Reading the interface of a minibinder against Rickettsia bellii thymidylate kinase

The starting design is a 92-residue minibinder that lays its first two helices against a mostly helical patch of thymidylate kinase from Rickettsia bellii. Every structure and binding effect described here is predicted by computation, and none is measured in a laboratory.

Target sequence: MSKLKQGTFITFEGGEGIGKSTQCQMLYEYLKSQNIPVILTREVGGTNVAEKMREILVHTDLLPMSELLQAMAARYDHMVKKIIPALQAGNIVICDRFIDSTACYQGLELENGIELVYNLHKDLMPPLMPDLTFFIDVESSIAIERVNSRNMSNKFDVRGLDFYNKIYDCFKGLSKKFPERIVTIKASDLNPEQVHELIKKHLNLI

Starting binder sequence: DAELDRGLVETILMLALLRADGDLDDEDRRSVSAIMDLLAKALARRRAAQRRPRPIVFPRRQYRDDREALRRFNGDEFPDFLRDFDVEFRDD

Along binder helix 1, L4, L8, T11, M14 and L15 cover a largely hydrophobic strip that includes target M65, L69, I56 and M53, while binder E10 hydrogen-bonds to target S66. On helix 2, binder D28 and S31 engage target K81, and binder I35 and L38 rest against target Y76. Edited positions always belong to the binder, and the starting design is the first running best.

Problem. Should a design with E to F at position 10, D to Y at position 28 and L to T at position 38 be prioritized?

Solution. No, predicted binding falls sharply. The edits remove the carboxylates that bond to target S66, N48 and K81, and shorten a side chain lying against target Y76 and L124. These losses plausibly add up, but the design cannot be placed reliably on the target, so its new contacts are unknown.

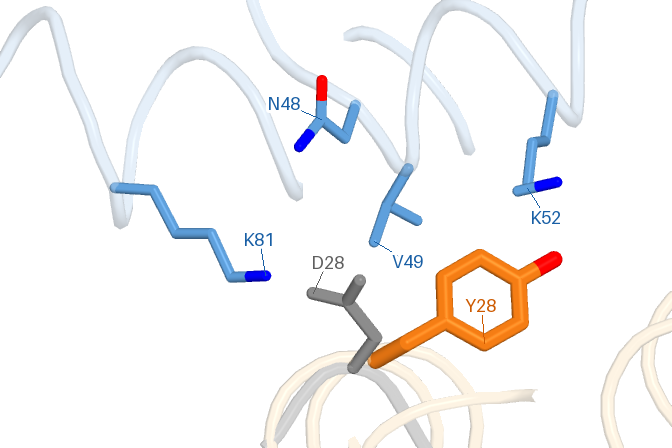
D to Y at position 28, with the old side chain gray, the new one orange, and target N48, V49, K52 and K81 blue. In every panel, a dashed line is a polar contact in that particular model; the discussion ignores those that don't recur across predictions.

Problem. Is it worth trying S to T at position 31, I to L at position 35 and Q to T at position 62?

Solution. Probably not; binding is predicted to fall. Binder T31 touches target Y76, D77 and K81 but lacks the serine's hydrogen bond to K81. Binder L35 keeps the same partners, while T62 gives up target L63. The missing bond is a plausible cause, though no edit is tested alone.

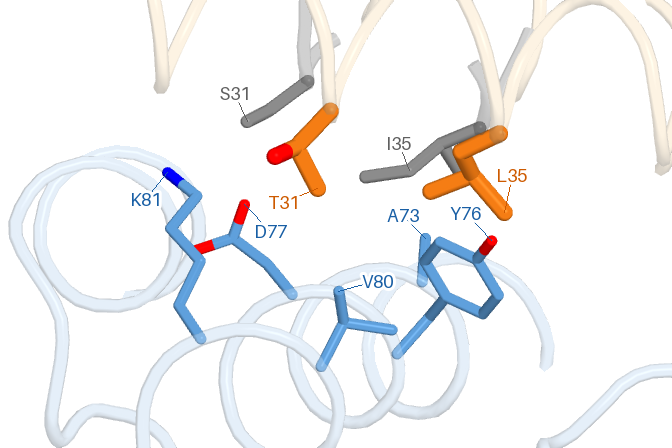
S to T at position 31 and I to L at position 35, beside target A73, Y76, D77 and K81.

Problem. Does a design with T to G at position 11 and S to T at position 31 outperform the running best?

Solution. No, it is predicted to underperform badly. Binder T11 fits against target L69 and Q70, whereas glycine offers only a backbone hydrogen bond to Q70, probably leaving a gap and a less stable helix. Position 31 again loses its bond to target K81.

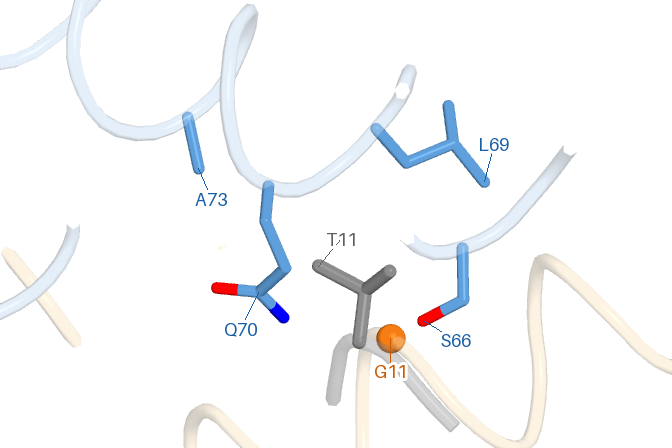
T to G at position 11, with target S66, L69, Q70 and A73.

Problem. Are R to A at position 6, Q to K at position 62 and P to E at position 79 predicted to strengthen or weaken binding?

Solution. They are predicted to strengthen it, and this design becomes the running best. Binder K62 grazes target D61 and L63, putting a positive charge near an acid, and binder E10 gains contact with target L62. Binder A6 and E79 make no lasting contact, though replacing proline may steady helix 4. The credit cannot be divided.

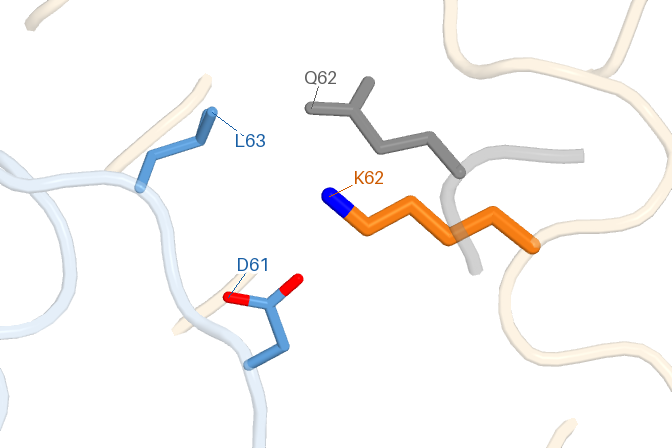
Q to K at position 62 near target D61 and L63, with the old binder laid onto the new pose.

Problem. Do M to Q at position 14, A to S at position 34 and R to A at position 72 deserve priority?

Solution. Not particularly; predicted binding is about the same. Binder Q14 reaches target I56 and L62 as methionine does, suggesting that a polar side chain of similar length can serve. The other two positions lie off the interface.

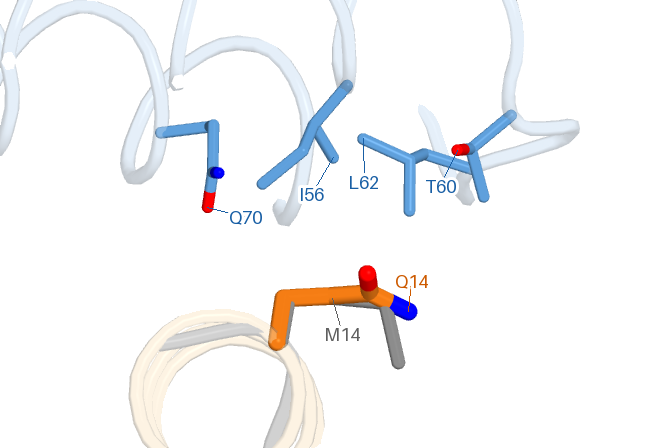
M to Q at position 14, beside target I56 and L62.

Problem. Consider E to R at position 3, L to V at position 18 and D to H at position 28. Are they worth it?

Solution. Probably not; a large drop in binding is predicted. Binder D28 hydrogen-bonds to target N48, touches V49 and forms a salt bridge with K81, whereas histidine merely brushes K81. This loss likely outweighs the new bond from binder R3 to the backbone of target E111, and the added contact of binder V18 with target M53.

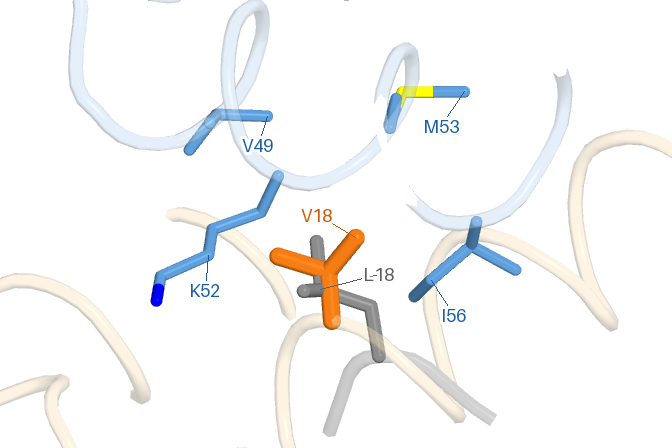
L to V at position 18, among target V49, K52, M53 and I56.

Problem. Does a design with E to W at position 3, E to Y at position 10 and T to F at position 11 beat the running best?

Solution. No, its predicted binding is far weaker. The rings reach additional target residues, including L110, H59 and M53, but the binder shifts. Position 10 loses its hydrogen bonds to target S66 and the L63 backbone, and binder D28 loses its salt bridge. The added bulk seems to unseat these polar contacts.

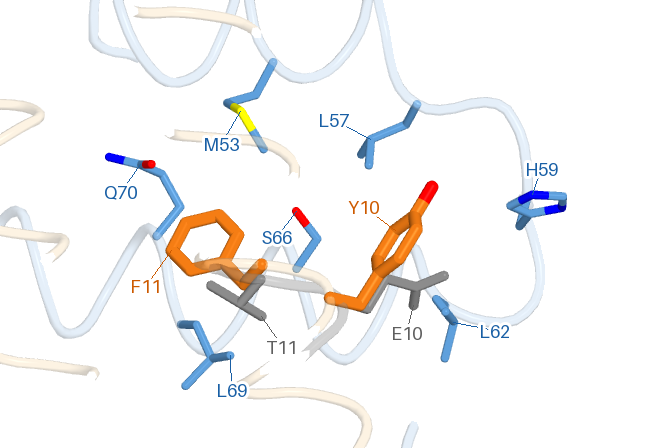
E to Y at position 10 and T to F at position 11, with target M53, H59, S66 and L69.

Problem. Would E to W at position 3, M to Q at position 14 and L to M at position 38 strengthen or weaken binding?

Solution. Neither; predicted binding stays about level. Binder W3 only skims target M65, binder Q14 again holds its partners, and binder M38 still spans target Y76 and L124. Flexible, hydrophobic methionine appears to stand in for leucine.

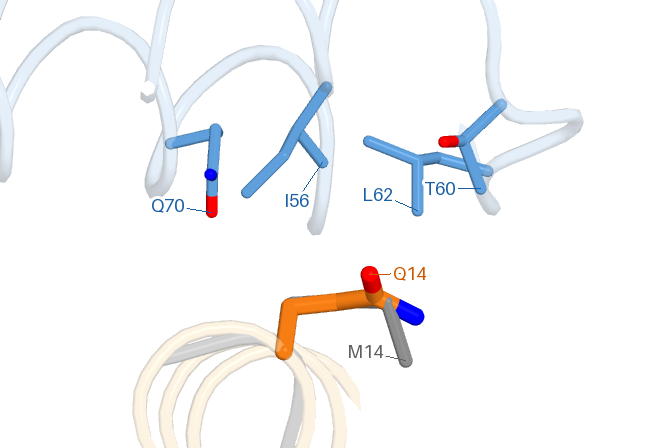
M to Q at position 14, with target I56, T60, L62 and Q70.

Problem. Should G to W at position 7 with L to I at position 38 be prioritized?

Solution. No, predicted binding drops steeply. Tryptophan presses against target L63, M65, S66 and L69, while binder L4, L8 and E10 each lose a contact, suggesting that glycine lets the helix sit close. Binder I38, branched nearer the backbone than leucine, also loses target L124, so either edit may contribute.

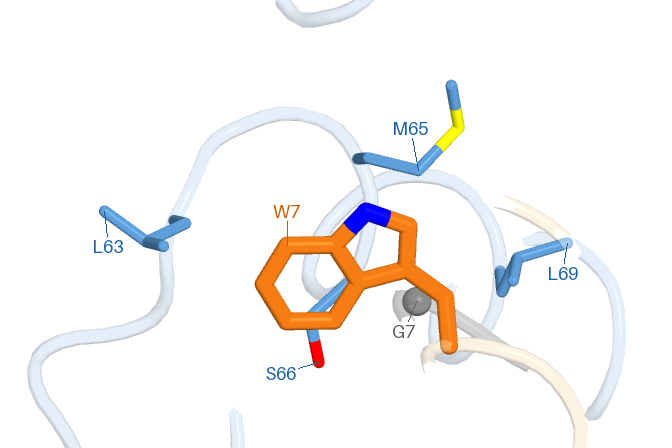
G to W at position 7, against target L63, M65, S66 and L69.

Problem. Are D to E at position 37, A to M at position 40 and K to P at position 41 worth making?

Solution. Not for binding; little change is expected. None of these helix 2 positions engages the target before or after. Proline can disrupt a helix, but no net cost appears here.

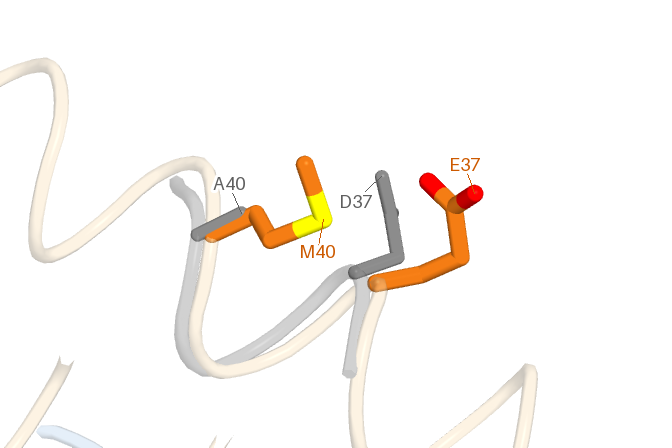
D to E at position 37 and A to M at position 40, with no target residue close enough to draw.

Problem. Does a design with A to M at position 40, P to R at position 53 and D to R at position 65 outperform the running best?

Solution. No, they are predicted to perform alike. All three positions stay clear of the target. Contacts gained elsewhere, including a backbone hydrogen bond from binder G7 to target S66, bring no evident benefit.

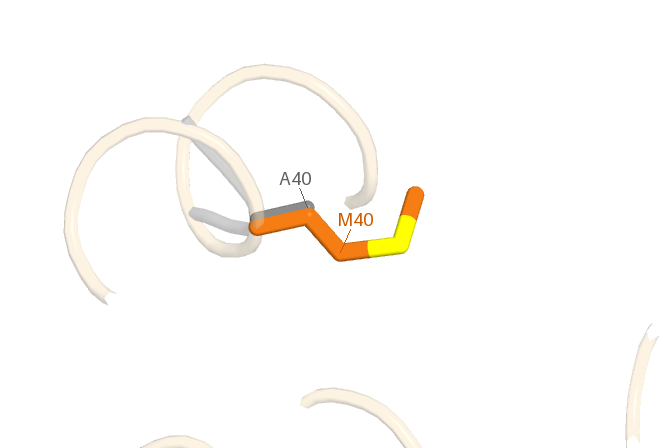
A to M at position 40, with no target residue nearby.

Problem. Are E to A at position 3, L to M at position 13 and G to P at position 22 expected to strengthen or weaken binding?

Solution. They are predicted to strengthen it slightly, giving a new running best. Binder A3 has less contact with target M65, and neither M13 nor P22 engages the target. Proline may stiffen the loop, where binder D21 gains a salt bridge to target K52, but its effect is not isolated.

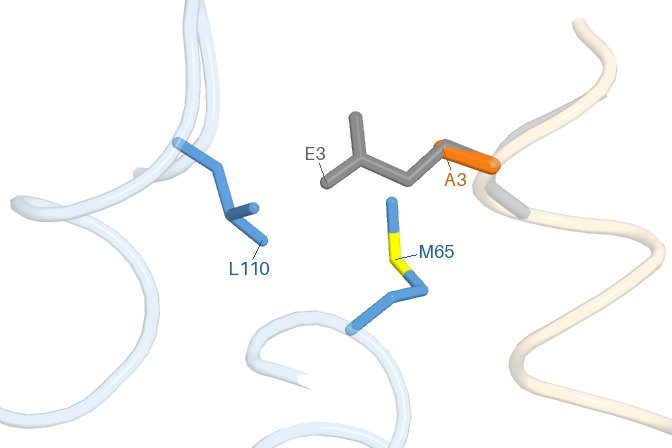
E to A at position 3, near target M65 and L110.

Problem. Do R to K at position 29 and S to A at position 33 merit priority?

Solution. Yes, predicted binding rises, and this design becomes the running best. Neither position holds the target before or after, so direct contacts do not explain the gain. Alanine may stabilize helix 2. Elsewhere, binder D23 gains a salt bridge to target K52, and binder K62 bonds to the backbone of target D61.

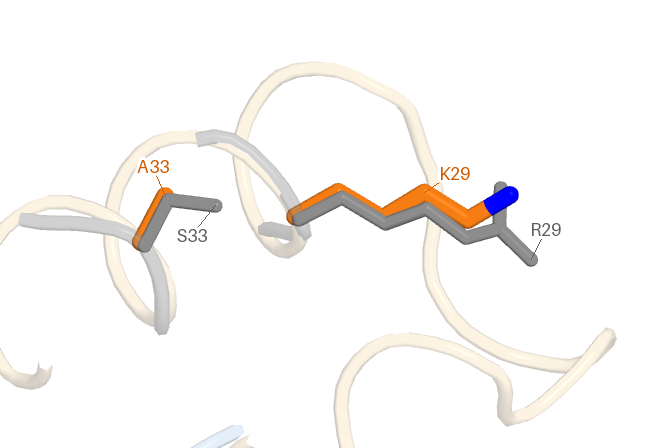
R to K at position 29 and S to A at position 33, with no target residue in range.

Problem. Is it worth adding A to E at position 3, A to R at position 49 and R to M at position 67?

Solution. Not for binding; no real change is expected. Binder E3 only brushes target M65 and L110, and the other two positions have no stable partner on the target. The running best stands.

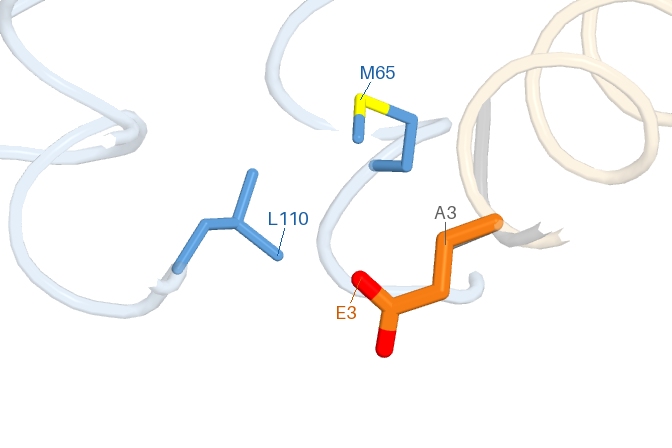
A to E at position 3, beside target M65 and L110.

The best design overall differs from the start by carrying A3, A6, M13, P22, K29, A33, K62 and E79. Its interface is modelled with confidence, and its predicted binding is far better than that of the start.

Final binder sequence: DAALDAGLVETIMMLALLRADPDLDDEDKRSVAAIMDLLAKALARRRAAQRRPRPIVFPRRKYRDDREALRRFNGDEFEDFLRDFDVEFRDD

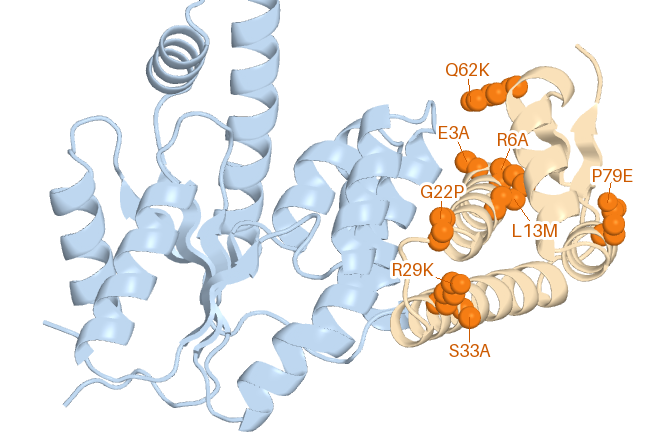
The whole final complex, with the target pale blue, the binder pale orange and side chains that differ from the start as orange spheres.

The predictions favor hydrophobic side chains at binder positions 4, 8, 15, 18, 32, 35 and 38, covering target M65, L69, M53, I56, V49, Y76 and L124. Around these they favor matched polar groups: binder E10 for target S66 and the L63 backbone, binder D28 and S31 for target K81, binder D21 and D23 for target K52, and binder K62 for target D61. Position 3 appears tolerant, position 14 accepts glutamine and position 38 accepts methionine.

Designs that crowd binder G7, remove or greatly enlarge the T11 side chain, or replace E10, D28 or S31 all fare worse, as do those with threonine or isoleucine at position 38, though always alongside other edits. The predictions favor keeping this close-fitting center and making edits at its edges and in the supporting scaffold.